# A helical minibinder for the phage XkdN-like protein

The starting design is a 76-residue minibinder that rests helices 1, 2 and 4 against its target, the phage XkdN-like protein.

Target sequence: MNTVEKLLNMDAGKLKMPSSTFELYCKKLDDTLEIECKAIDPERFDEIRMNSMDVNSGDVENINIYELKVNTILESCPIFSNMELVKKFSAITPKELVKKLLLSGEIDKLYEEVNKVNGIDTKGDKKRQKERAKDIKN

Starting binder sequence: SEKRAFASRIPRRALSEILDALEDILAEAGDPELSRAEARRLVRRKFGALRRRYPSPPARQLLYRMERATLREVDQ

Predicted complex (target, then binder):
Amino acid sequence: MNTVEKLLNMDAGKLKMPSSTFELYCKKLDDTLEIECKAIDPERFDEIRMNSMDVNSGDVENINIYELKVNTILESCPIFSNMELVKKFSAITPKELVKKLLLSGEIDKLYEEVNKVNGIDTKGDKKRQKERAKDIKN
Amino acid sequence: SEKRAFASRIPRRALSEILDALEDILAEAGDPELSRAEARRLVRRKFGALRRRYPSPPARQLLYRMERATLREVDQ
């Protein structure tokens, strides 16, 4: 059975966006947060990546990696857009809520997990995969 | 928008590959087993290779800015 035939025979209702729950230790709260991470539509993901470019007078002047990470997290993790939480922690925006709750390293860990949900290999996974492939090869 | 206008100066496939490469390089350079010096050398090597692969002026400009931003991340 070829791929077209397989897809035609599938239940279309089976098609859904991946999601996972990530346990993140939050040092500021001294507690572990369970954070839902949803895959991001490719068009939105491209838009977020494009928005990280600071373009002035037709030229790129800067790539804002921090903004890339935070906006990716905001799109993937609905908890930070909960306006009751935004208000509770005295943030004005979901972006400010992320900054209030998480340290830089915690943002890095969460960004890595969001990328994993979107099918992007993490740094640790790539290293372990290379080491295992080398061991199998001898 | 200015971002879209800049992006249109780079072939769509090349731009997508460059953006994907940025994410791969950030992941590789963030390996906790790398020293800062090792991570900086990795970043310079990877972006050097990308500039050779994508030599057009707008692609080179984008890659230089990406390299500088990535080095700032490594230095934190």

Helix 1 lays K3 and F6 over the target's strand region around V55. Helix 2 surrounds target R49 with L19, D20 and E23. Helix 4 follows the target strand from V60 to I63 and reaches target I65 and K69.

All structures and outcomes here are computed predictions, with no experiment behind them. Each step makes a mutation in the parent sequence, meaning the best design so far. Residues belong to the binder unless marked as the target's.

## Helix 2 and the target's R49 patch

Step 1 is L19W, enlarging a leucine that lies against target R49. Would this variant be predicted to bind less well than the parent sequence?

No, it is predicted to bind better, and L19W is carried forward. Tryptophan keeps the contact with target R49 and adds target M53 and I63. The binder shifts, bringing K3 onto target M53 and L22 onto target I65, while L62 leaves target M53. The broad ring probably covers a hydrophobic patch that leucine cannot span.

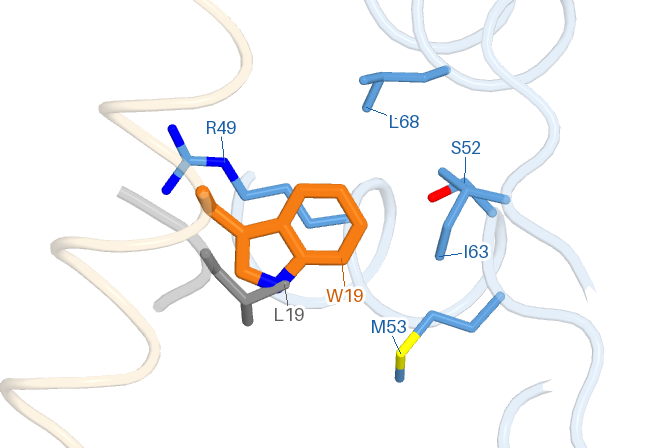
L19W, with the old side chain gray, the new one orange, and target R49, S52, M53, I63 and L68 blue. Throughout, dashed lines are the polar contacts of just the one model drawn; a bond that most other predictions lack is treated as absent in the text.

Step 2, A21T, changes a helix 2 alanine that has no lasting contact with the target. Is predicted binding weaker or stronger?

Neither, so A21 stays. Threonine finds no partner either, which likely explains the tie.

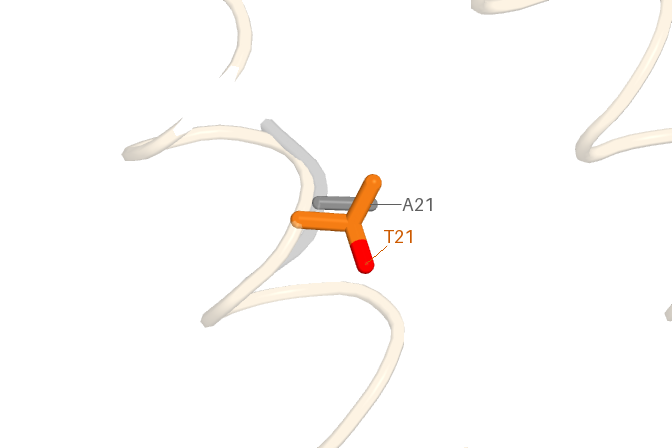
A21T, with no target residue near enough to show.

## Helix 4 along the target strand

R65 lies against target V60 and E61 and hydrogen-bonds to their backbone. If R65V goes in at step 3, is the modelled complex more or less stable?

About equally stable, and R65 is retained. Valine gives up the hydrogen bonds but touches target V60, E61, N62 and I63, while R68 bonds to the backbone of target E61. These gains may offset the loss.

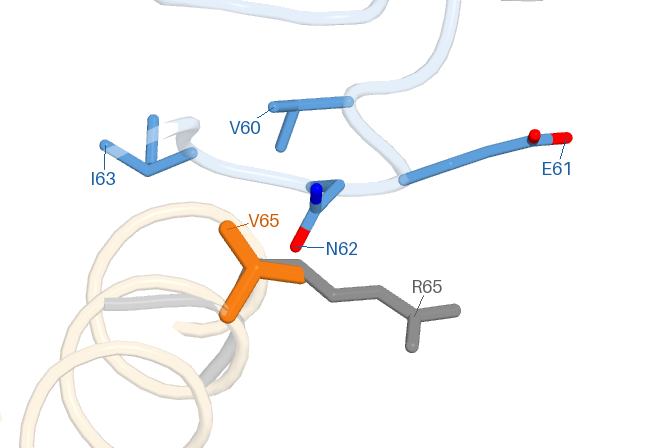
R65V beside target V60, E61, N62 and I63.

Step 4, R72K, replaces an arginine hydrogen-bonded to target N62. Is the binder expected to bind any differently?

No, essentially no differently, so R72 remains. Lysine keeps the charge but holds no persistent contact, suggesting that this hydrogen bond contributes little.

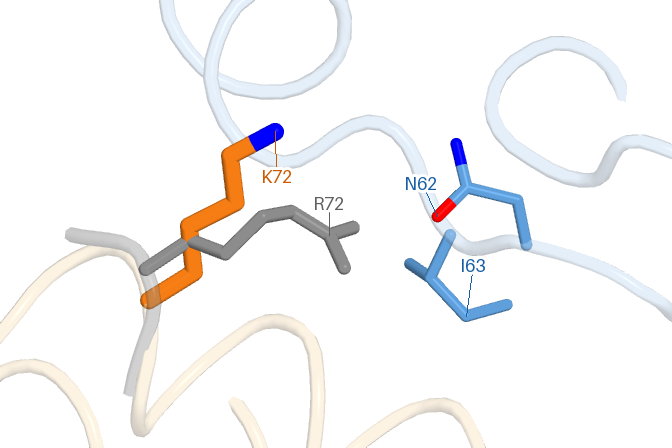
R72K near target N62 and I63.

## Helix 1 over target M53 and V55

Step 5 is F6L. The phenylalanine ring sits among target M53, V55, D59 and V60. Would the variant be predicted to bind less well?

Yes, far less well, and the mutation is dropped. Leucine makes no steady contact. K3 also loses its hydrogen bonds to the backbone of target N51 and M53, and R9 its bond to target G58. The ring's size and flat face seem to seat helix 1 so that its neighbors can form these bonds.

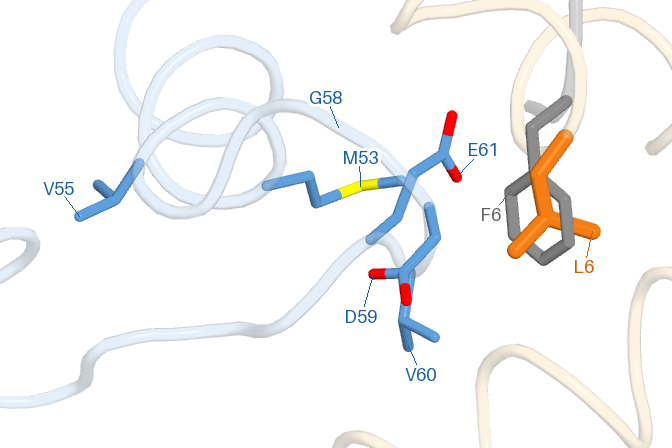
F6L with target M53, V55, D59 and V60.

K3 touches target M50, M53 and V55 and hydrogen-bonds to the backbone of target N51 and M53. Weaker or stronger in the prediction: the binder with K3I, step 6?

Much weaker, so K3 stays. The binder changes position, and I3 lands against target M53, E61, N62 and I63. F6 loses target M53 and V55, and E2 loses target V55. R4 and A7 gain contacts, but E73 approaches the like-charged target D108. Isoleucine has no amino group to offer backbone carbonyls, so it probably cannot hold the helix in register.

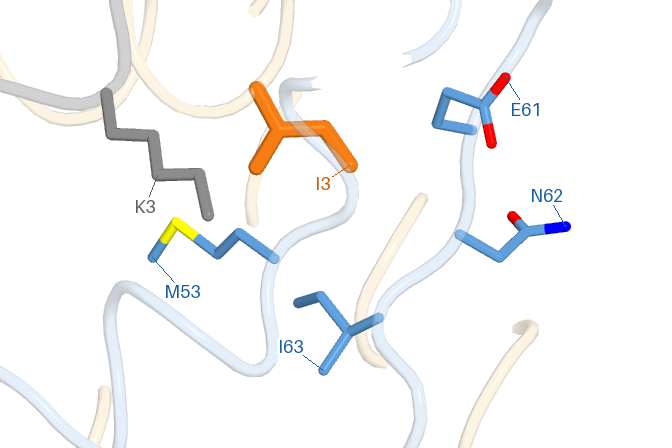
K3I near target M53, E61, N62 and I63, with the old binder overlaid on the new pose.

## Polar positions on helices 2 and 4 and in a loop

E23, on helix 2, forms a salt bridge with target R49 and a hydrogen bond with target Y111. With E23A at step 7, is the computed complex more or less stable?

More stable, and the parent sequence now carries L19W+E23A. Alanine only grazes target Y111, N115 and I120, and A7 leaves target M50. However, W19 reaches target L68, D20 meets target I120, and R12 forms a salt bridge with target D46. Removing a long, charged side chain may let helix 2 settle more snugly, while D20 still pairs with target R49. A residue's own bonds can apparently be worth less than the contacts it obstructs.

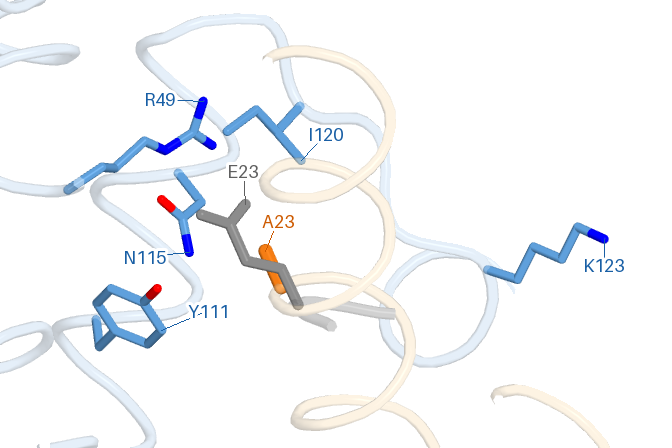
E23A among target R49, Y111, N115 and I120.

Next door, D24 touches target T122 and K123 and hydrogen-bonds to the latter's backbone. Does step 8, D24N, alter predicted binding?

Hardly at all, and it is not adopted. Asparagine bonds to the backbone of target D121 instead, so the negative charge appears dispensable.

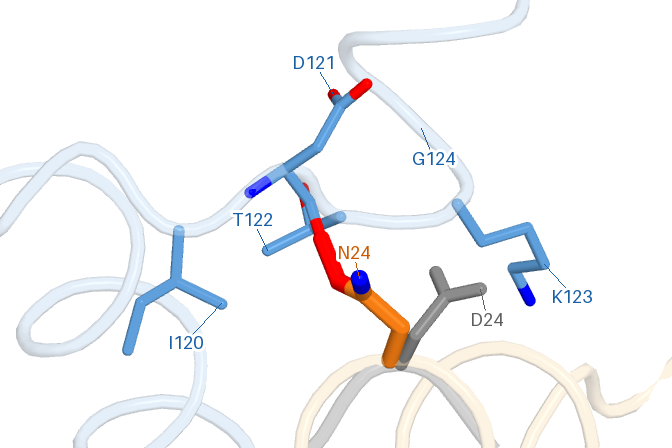
D24N beside target D121, T122 and K123.

Step 9 is Q61R on helix 4, where glutamine touches target D59 and V60 and bonds to the latter's backbone. Is the variant expected to bind less well?

No, about as well, so Q61 remains. Arginine touches the same residues and trades the hydrogen bond for a salt bridge with target D59. Meanwhile R12 loses target D46 and L62 loses target V60, which may cancel any gain.

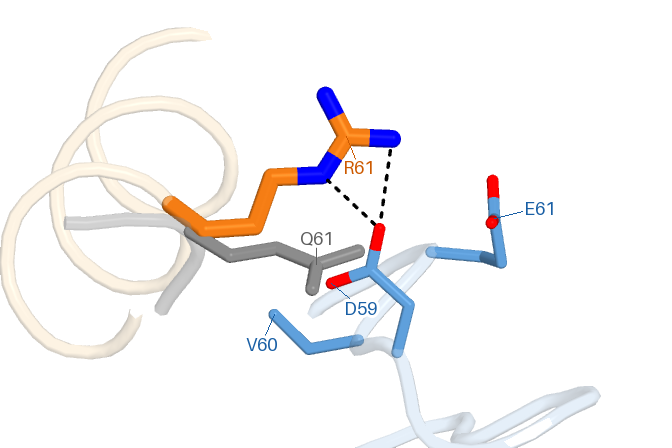
Q61R with target D59, V60 and E61.

Step 10, D24W, puts a large ring in place of the helix 2 aspartate beside target T122 and K123. Is modelled binding weaker or stronger?

Neither, and the parent sequence stands. Tryptophan rests on target I120, T122 and R128, but W19 parts from target L68 and Q61 from target D59. This edge of the site seems to accommodate bulk without rewarding it.

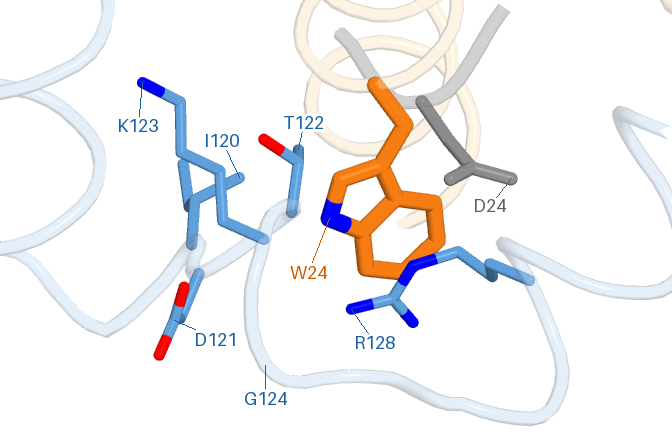
D24W near target I120, T122 and R128.

D31 sits in a loop and does not steadily touch the target. If step 11 introduces D31S, is the predicted complex more or less stable?

About equally stable, so D31 stays. Serine is just as unengaged, and the lost charge presumably has no role at the interface.

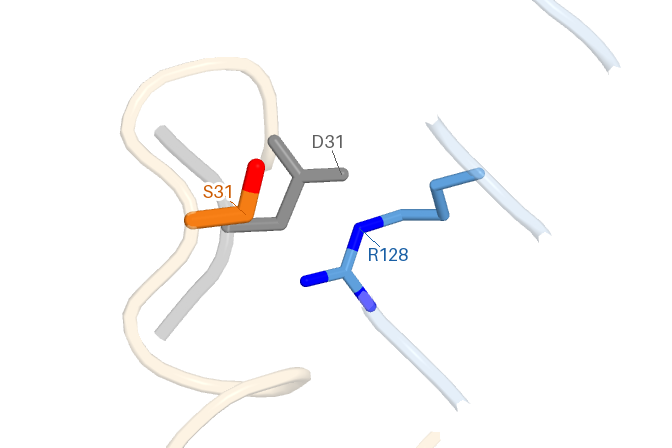
D31S with target R128.

Step 12, D24E, lengthens the acid that touches target T122 and bonds to the backbone of target K123. Is the binder predicted to bind any differently?

Essentially no differently, and D24 is kept. Glutamate retains only the contact with target T122. Since asparagine, tryptophan and glutamate all match aspartate, its hydrogen bond looks optional.

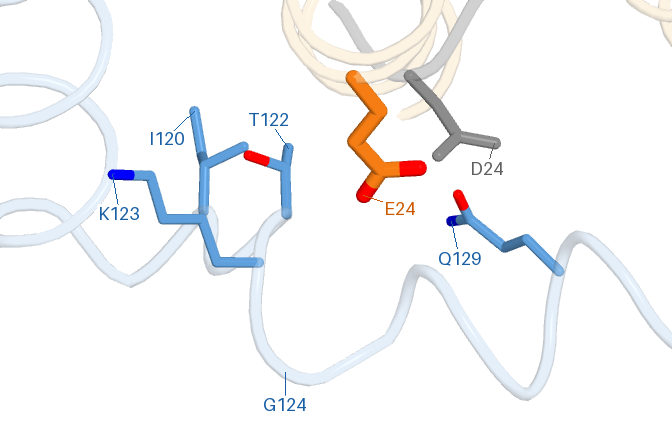
D24E beside target I120, T122 and K123.

## Around the target strands and the interface rim

Step 13 is L62M, at a helix 4 leucine resting on target V60. Would the variant be expected to bind less well?

No, about as well, and L62 stays. Methionine touches target M53 instead, R9 gains a salt bridge with target D59, and L22 leaves target I65. One hydrophobic contact seems to substitute for another.

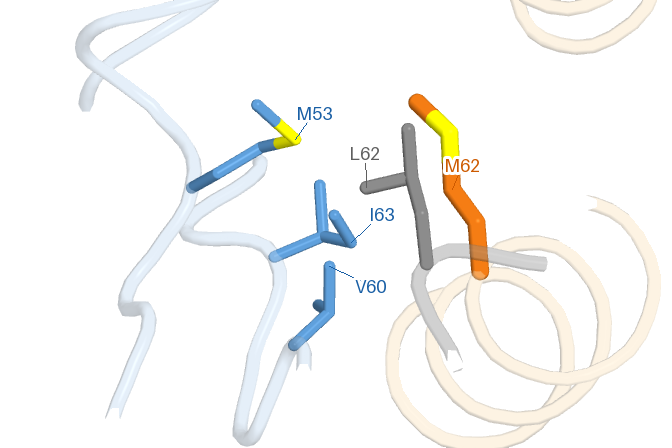
L62M among target M53, V60 and I63.

On helix 1, R9 hydrogen-bonds to the backbone of target G58. Weaker or stronger, as computed: the binder with R9L, step 14?

Neither, so R9 is retained. Leucine has no lasting contact, which suggests that the bond to this target loop adds little, perhaps because water can replace it.

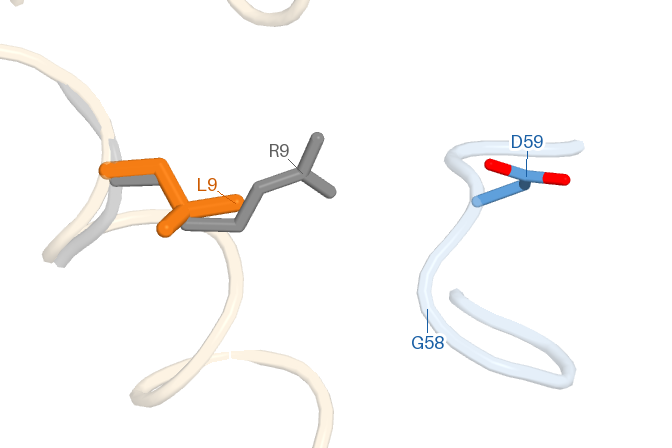
R9L near target G58 and D59.

E2, early in helix 1, lies against target V55 and bonds to the backbone of target S57. Does E2F, step 15, make the modelled complex more or less stable?

It is about equally stable, and E2 remains. Phenylalanine touches target V55 without the hydrogen bond, and R9 pairs with target D59 as Q61 loses touch with it. The ring finds no additional partner, probably explaining why its hydrophobicity brings no benefit.

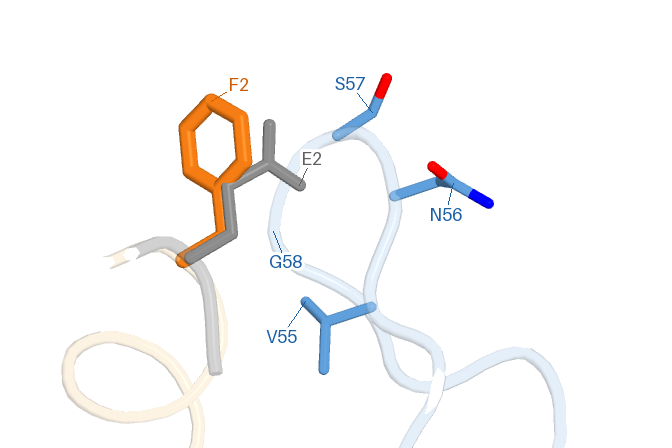
E2F beside target V55, N56, S57 and G58.

E73, on helix 4, touches target I65 and forms a salt bridge with target K69, but lies near the like-charged target D108. Does step 16, E73D, change predicted binding?

Not appreciably, so E73 stays. The shorter acid keeps both contacts and is no longer close to target D108. R9 gains a salt bridge with target D59 while R12 loses its own with target D46. Any repulsion relieved appears minor or offset.

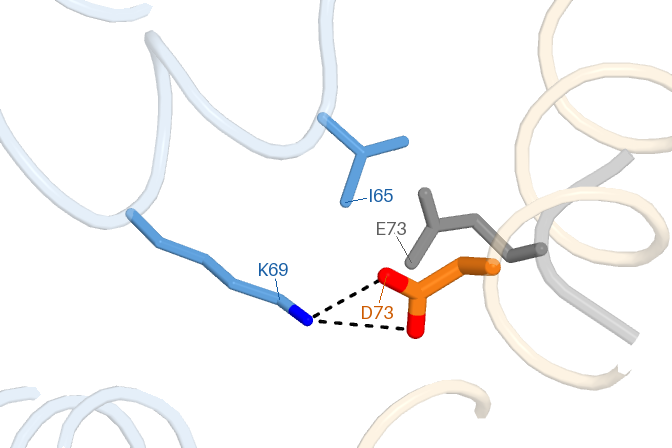
E73D with target I65 and K69.

Step 17, D31N, neutralizes the loop aspartate that lacks a steady target partner. Is this variant predicted to bind less well?

No, about as well, and it is set aside. Like serine, asparagine stays unengaged. The salt bridge from R12 to target D46 disappears, a change the local contacts do not explain.

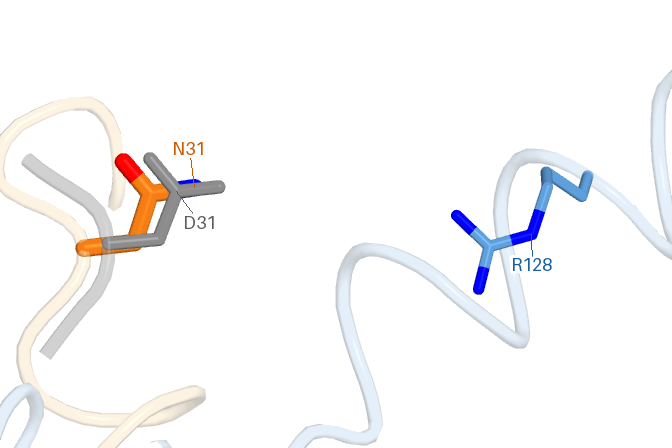
D31N with target R128.

Step 18, E2K, reverses the charge of the helix 1 residue that contacts target V55 and S57. Is expected binding weaker or stronger?

Neither, and E2 is kept. Lysine still touches target V55 but lacks the bond to target S57. An acid, a base and an aromatic ring fare alike, so this contact seems to need no particular chemistry.

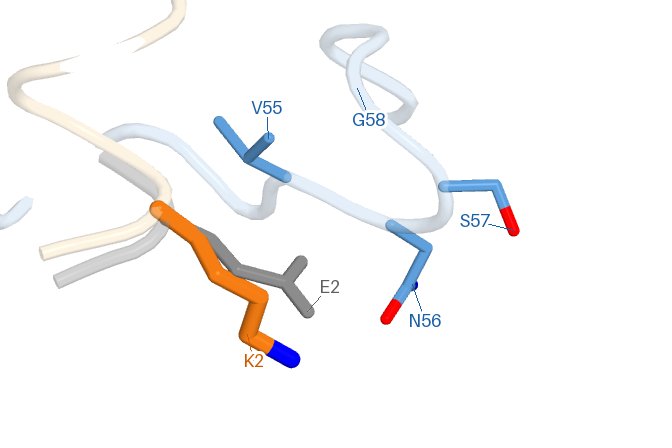
E2K near target V55, N56, S57 and G58.

Step 19, L62I, moves the branch point of the helix 4 side chain lying on target V60. Is the computed complex more or less stable?

About equally stable, so L62 remains. Isoleucine meets target I63 instead, and Q61 no longer nestles against target V60. As with methionine, the nearby hydrophobic surface apparently offers alternative partners.

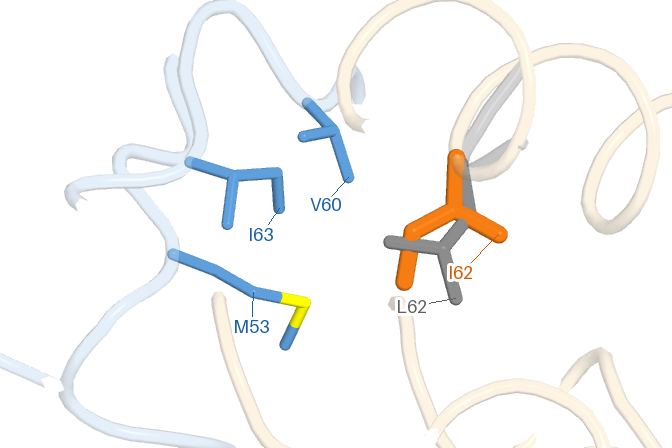
L62I among target M53, V60 and I63.

## The interface as a whole

The best design is L19W+E23A, predicted to bind far better than the starting design.

Final sequence: SEKRAFASRIPRRALSEIWDALADILAEAGDPELSRAEARRLVRRKFGALRRRYPSPPARQLLYRMERATLREVDQ

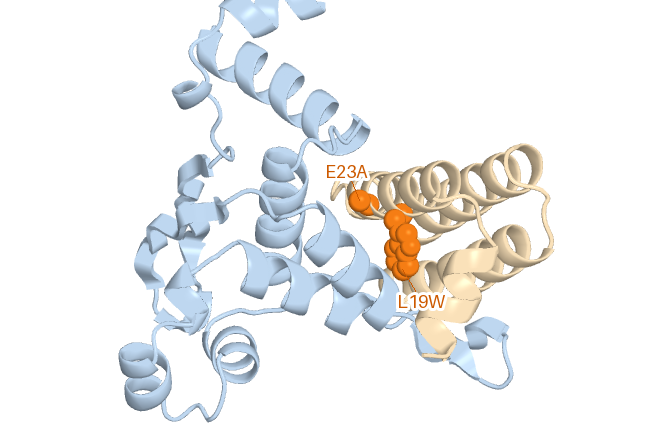
The whole final complex, with the target pale blue, the binder pale orange, and the L19W+E23A side chains as orange spheres.

The predictions favor large aromatic side chains on the hydrophobic surface around target M53. W19 spans target R49, M53, I63 and L68, while F6 covers target M53, V55 and V60. Leucine does worse at both positions, and much worse at position 6. They also favor lysine at position 3, where a long side chain can both lie against the target and donate hydrogen bonds to its backbone. At position 23, small alanine is preferred to glutamate, despite the salt bridge it gives up.

L22, L26, M66 and A69 supply further hydrophobic contact with target I63 and I65, although no step tests them. Positions 2, 9, 21, 24, 31, 61, 62, 65, 72 and 73 accept the mutations tried, with no clear predicted gain from new charges or extra bulk.

For this target, then, the predictions favor keeping K3, F6 and W19 together and leaving room at position 23. They argue against shrinking either aromatic anchor, replacing the lysine with a branched hydrophobic residue, or keeping a long acid at position 23 for its salt bridge alone.